Shaping an antibody Fv against a putative phage-related protein from Erwinia billingiae

The target sequence: MVFNDLERYRTKKIVEQFVELHRPPVSIRSLVDITYAIAGQTVELIEIRPSLGNKYSFAKIVYVRTKDVWMVYRTDSRANWRPYDVARTLEAALRMIGTDARECFFG

The starting antibody, heavy chain (HC) and light chain (LC) variable domains: VH: DVQLVESGGGLVQPGGSRKLSCAASGFTFSRADMHWVRQAPEKGLEWVAYINHDGDKKYYADTVKGRFTISRDNPKNTLFLQMTSLRSEDTAMYYCARNRLTVARPEQAEEVWGAGTTVTVSS VL: DIQLTQSPASLAVSLGQRVTISCRASESVTNEYGSALQWYQQKPGQPPKLLIYAVDYLASGVPARFSGSGSGTDFSLNIHPVEEDDIAMYFCQQIKNGTITFGGGTKLEIK

The site took in a helical stretch around Ile28 and Leu31, strand residues including Ile34 and Arg49, and a loop carrying Ser51 and Leu52. Numbering runs sequentially along each chain; antibody residues are marked HC or LC, and unmarked ones are the target's. All structures and effects were computed, and none was measured at the bench.

The first candidate changed LC glycine 98 to threonine. The glycine, in CDR-L3, made a backbone-to-backbone hydrogen bond with Ser51. Predicted binding deteriorated against the starting design, which remained the current lead. No reliable complex emerged, but a branched side chain may have disturbed a backbone shape that glycine adopts easily.

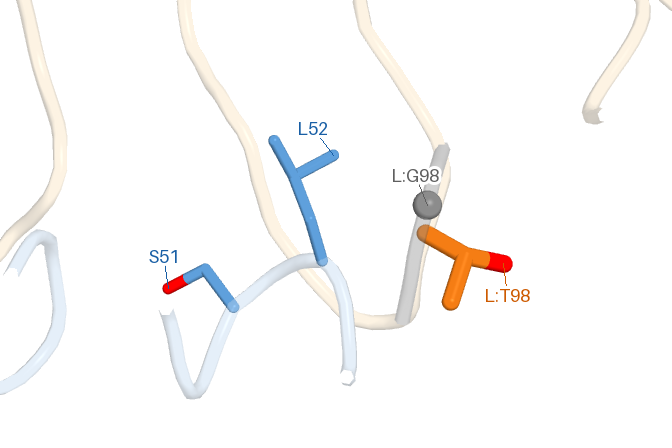
LC glycine 98 to threonine near Ser51 and Leu52, with the old side chain gray, the new one orange and the target blue. The close-ups each come from a single predicted structure, whose polar contacts are dashed; the text follows the consensus of the predictions, so the two can differ.

Next came LC tyrosine 33 to glycine in CDR-L1. The tyrosine lay against Ser30 and Pro50 and shared a backbone hydrogen bond with Ser30. The substitution was likely neutral for binding and was not kept. Glycine only grazed the helix, while LC Tyr57 gained a hydrogen bond to Ser27 and LC Ile100 met Leu52, perhaps compensating for the missing ring.

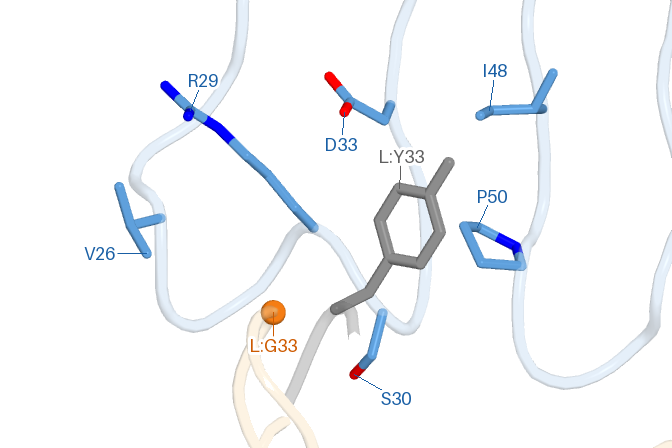
LC tyrosine 33 to glycine near Arg29, Ser30 and Pro50.

One candidate combined HC arginine 100 to threonine, HC valine 103 to glutamate and LC alanine 54 to serine. The arginine brushed Gly107, the valine nestled against Pro24, Asp33, Ile34 and Phe106, and the alanine touched Ile28 and Leu31. The computed verdict was a probable impairment, and a large one. The complex could not be placed reliably. Burying a charge in that greasy patch beside Asp33 was a plausible cause, though untested alone.

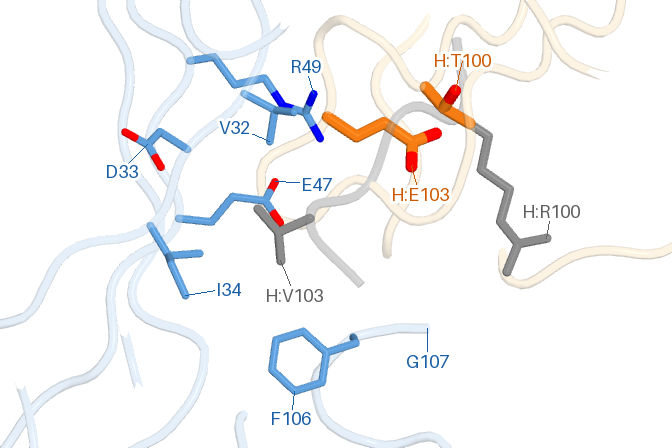
HC valine 103 to glutamate and HC arginine 100 to threonine, laid onto the earlier pose near Asp33, Ile34, Phe106 and Gly107.

Then came HC lysine 57 to leucine, LC tyrosine 33 to asparagine and LC aspartate 56 to serine. The lysine touched Asn54 and hydrogen-bonded to the Gly53 backbone, the tyrosine sat on Ser30 and Pro50, and the aspartate skimmed Ser27. Here was the deal: this variant was predicted to bind better, and it became the current lead. HC Leu57 still touched Asn54, LC Asn33 kept the Ser30 backbone bond and reached Arg29, and LC Ser56 made no lasting contact. Hydrogen bonds appeared from HC His53 to Asn54 and LC Tyr57 to Ser27, while two others vanished. The loops may have settled more comfortably, but no single substitution could take the credit.

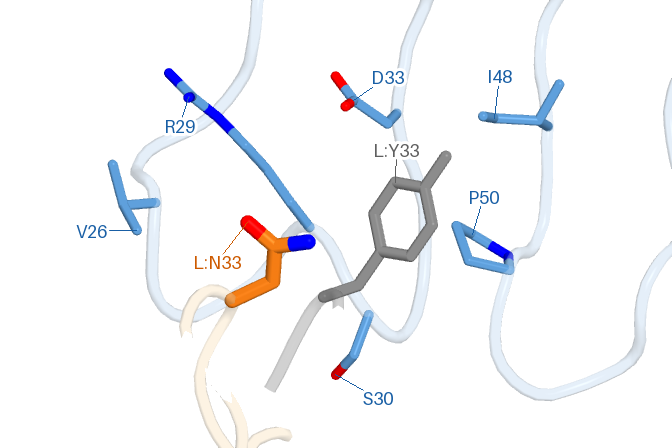
LC tyrosine 33 to asparagine near Arg29, Ser30 and Pro50.

Another candidate carried HC arginine 31 to glutamate, LC serine 35 to arginine and LC tyrosine 53 to aspartate. The arginine hydrogen-bonded to Tyr56 and Thr75, the serine lightly touched Ser27 and Ser30, and the framework tyrosine covered Ile28 and Leu31. This form was modelled to grip far less tightly than the current lead, with no dependable pose. Reversing a hydrogen-bonding residue's charge and putting an acid against hydrophobic side chains could each have hurt.

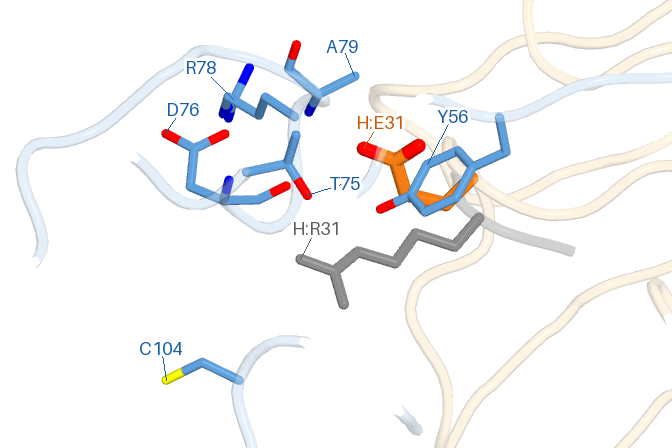
HC arginine 31 to glutamate, laid onto the earlier pose near Tyr56, Thr75 and Asp76.

HC histidine 53 to tyrosine arrived with HC arginine 100 to threonine and HC alanine 109 to leucine. The histidine bonded to Asn54 and leaned on Tyr56, the arginine grazed Gly107, and the alanine had no steady partner. Predicted binding fell below the current lead's. HC Tyr53 stayed on Tyr56 but bonded to the Lys55 backbone instead, and the other two made no steady contact. That exchange, or a reshaped CDR-H3, might have been responsible.

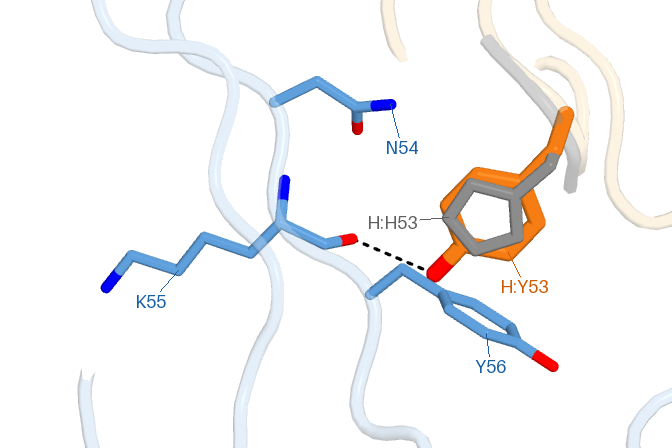
HC histidine 53 to tyrosine near Asn54, Lys55 and Tyr56.

HC serine 30 to alanine altered a CDR-H1 residue that hydrogen-bonded to the Ser77 backbone. It was likely neutral for binding, so the current lead stood. The alanine rested against Arg78, suggesting that the hydroxyl had been worth little.

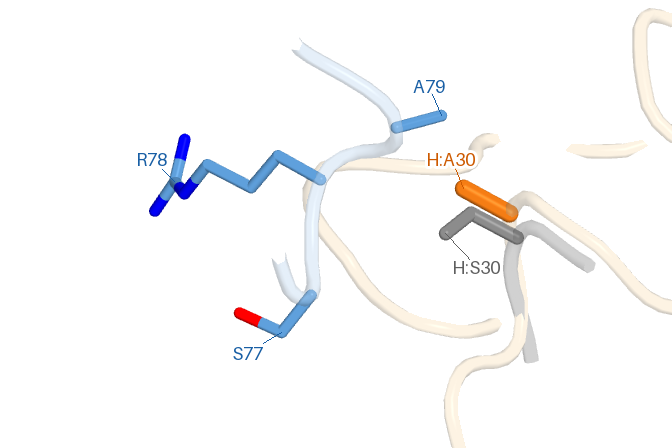
HC serine 30 to alanine near Ser77 and Arg78.

HC glutamate 111 to aspartate shortened a CDR-H3 residue with no steady target contact. The computed result was a probable improvement, and this became the current lead. The aspartate made no steady contact either, and the salt bridge from HC Asp33 to Arg49 disappeared. The contacts did not explain the gain, though an effect on loop shape was possible.

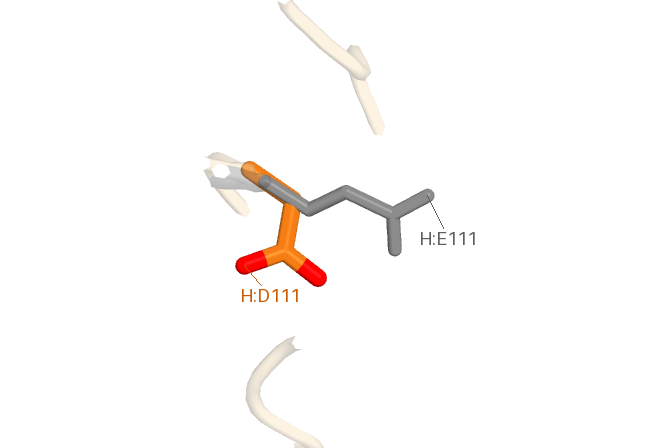
HC glutamate 111 to aspartate, with no target residue close enough to draw.

HC arginine 105 to lysine changed another CDR-H3 residue without a steady partner. This variant was expected to bind about as well as the current lead and was set aside. Lysine also stayed clear of the target, so conserving the charge presumably changed little.

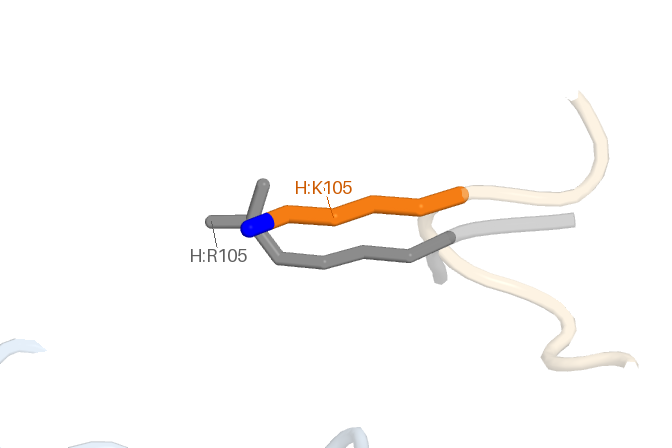
HC arginine 105 to lysine, with no target residue close enough to draw.

The next candidate joined HC valine 103 to isoleucine, HC alanine 104 to glutamate and LC tyrosine 53 to isoleucine. The valine touched Asp33, Ile34 and Glu47, the alanine Phe106, and the tyrosine Ile28 and Leu31. This form was predicted to grip less tightly than the current lead. HC Ile103 additionally reached Val32 and Phe106, and HC Glu104 stayed against Phe106, but LC Ile53 scarcely met the helix. The hydrogen bonds to Asn54 from HC His53 and to Ser27 from LC Tyr57 were lost. These losses, or a charge beside Phe106, may have outweighed the extra packing.

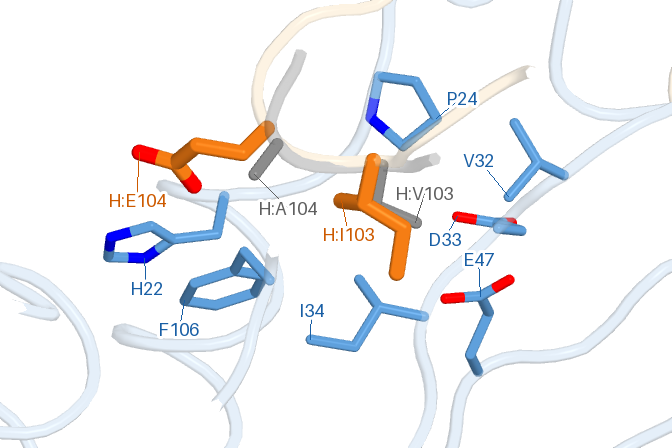
HC valine 103 to isoleucine and HC alanine 104 to glutamate near Val32, Ile34, Glu47 and Phe106.

HC valine 103 to isoleucine returned, alongside HC leucine 57 to lysine and LC tyrosine 57 to leucine. The valine sat on Asp33, Ile34 and Glu47, the leucine on Asn54, and the tyrosine on Ile28 while bonding to Ser27. Predicted binding deteriorated sharply against the current lead. HC Ile103 traded Asp33 for Val32, and HC Lys57 regained its Gly53 bond, but HC His53 lost its bond to Asn54. LC Leu57 kept Ile28 yet had no hydroxyl for Ser27, one possible cost among several.

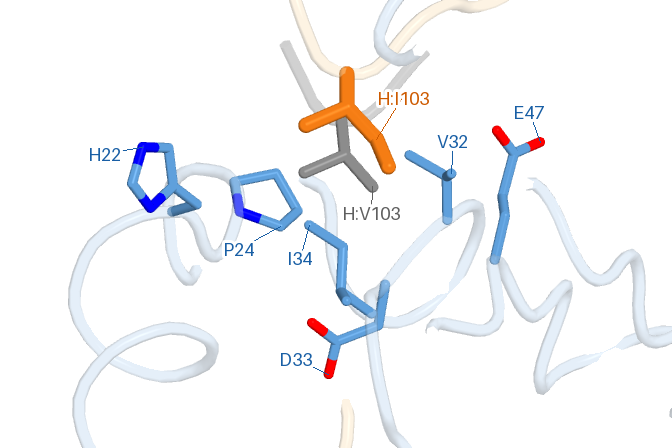
HC valine 103 to isoleucine near Val32, Asp33, Ile34 and Glu47.

LC asparagine 31 to aspartate added a charge in CDR-L1 where there had been no steady contact. It was likely neutral for binding and was not carried forward. The aspartate just brushed Ser30, probably too exposed to matter.

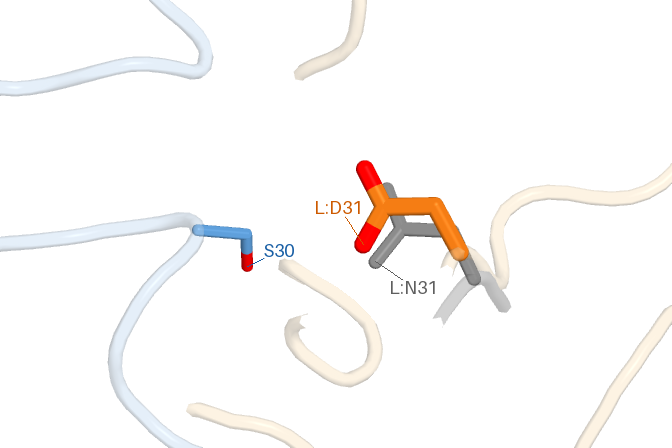
LC asparagine 31 to aspartate near Ser30.

LC glycine 34 to glutamate replaced a residue that skimmed Val26, Ser27 and Ser30. The calculation pointed to a probable impairment relative to the current lead. Glutamate pressed against Val26, Ser27 and Arg29 and bonded to the Ser30 backbone, but LC Asn33 lost its contacts with Arg29 and Ser30. The newcomer seemed to win its contacts by displacing its neighbor.

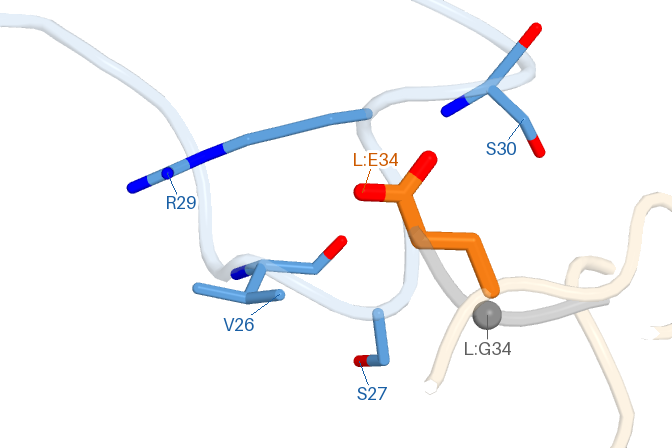
LC glycine 34 to glutamate near Val26, Ser27, Arg29 and Ser30.

HC tyrosine 59 to leucine changed a CDR-H2 residue that lay against Leu52 and hydrogen-bonded to its backbone. This variant was predicted to bind better and became the current lead. The leucine kept the packing without the bond, and HC Val103 gained Val32, although contacts with Ser77 and a bond from HC Asp33 to Asn54 dropped away. An aliphatic side chain may simply have fitted Leu52 better.

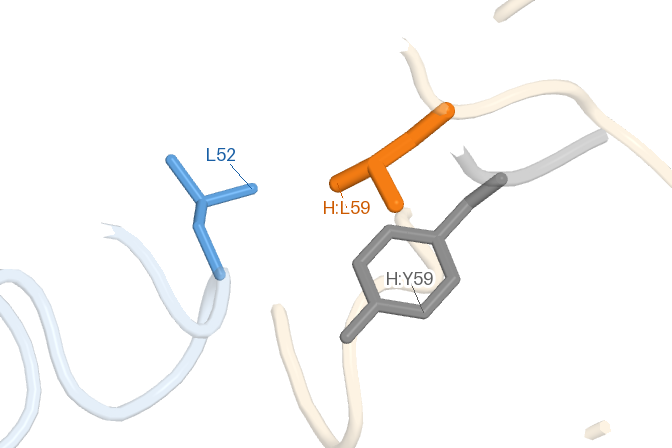
HC tyrosine 59 to leucine near Leu52.

Then came LC glutamate 32 to valine, LC serine 35 to tyrosine and LC tyrosine 53 to glutamate. The glutamate grazed Val26, the serine grazed Ser27 and Ser30, and the tyrosine covered Ile28 and Leu31. This form was modelled to grip far less tightly than the current lead. LC Val32 had no steady contact, LC Tyr35 made a backbone bond to Ser30, and LC Glu53 retained only Leu31. HC Leu101 lost its packing on Leu31 and Val32 and its backbone bond to Arg49, suggesting that the center of the interface had been disturbed.

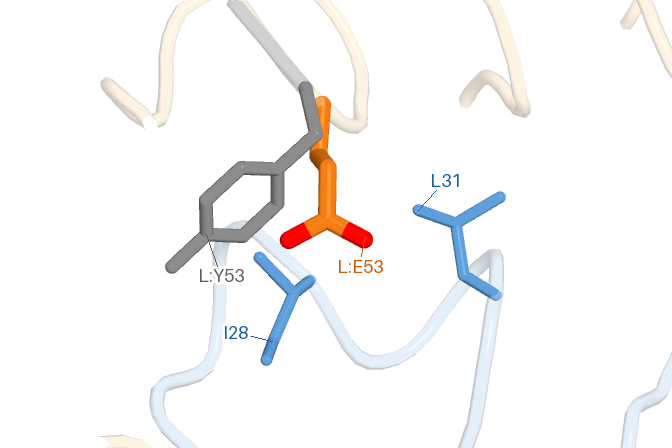
LC tyrosine 53 to glutamate near Ile28 and Leu31.

The best design therefore carried HC Leu57, HC Leu59, HC Asp111, LC Asn33 and LC Ser56. It was predicted to bind far better than the start, with a confidently modelled interface.

Its sequence: VH: DVQLVESGGGLVQPGGSRKLSCAASGFTFSRADMHWVRQAPEKGLEWVAYINHDGDLKLYADTVKGRFTISRDNPKNTLFLQMTSLRSEDTAMYYCARNRLTVARPEQAEDVWGAGTTVTVSS VL: DIQLTQSPASLAVSLGQRVTISCRASESVTNENGSALQWYQQKPGQPPKLLIYAVSYLASGVPARFSGSGSGTDFSLNIHPVEEDDIAMYFCQQIKNGTITFGGGTKLEIK

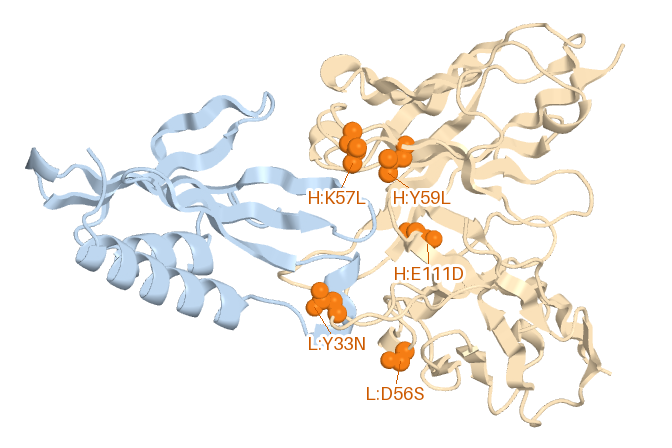
The final complex, target pale blue and antibody pale orange, with side chains that differ from the start as orange spheres.

So what did this target want? The predictions favored hydrophobic cover: HC Leu101 on Leu31 and Val32, HC Val103 on Pro24, Val32 and Ile34, a small HC Ala104 on Phe106, and LC Tyr53 and LC Tyr57 over Ile28. Leu52 suited leucine at HC position 59, with help from HC Tyr50, LC Ile95 and LC Ile100. Around these, the best design kept hydrogen bonds from HC Arg31 to Tyr56, LC Tyr57 to Ser27, the LC Asn33 backbone to Ser30, and the CDR-L3 backbone to Ser51.

The predictions favored keeping glycine at LC positions 34 and 98 and keeping acids off the hydrophobic patches. Every candidate that replaced LC Tyr53 or HC Val103 fared worse, although those substitutions never came alone. Extra contacts did not guarantee better predicted binding, particularly when they came at a neighbor's expense.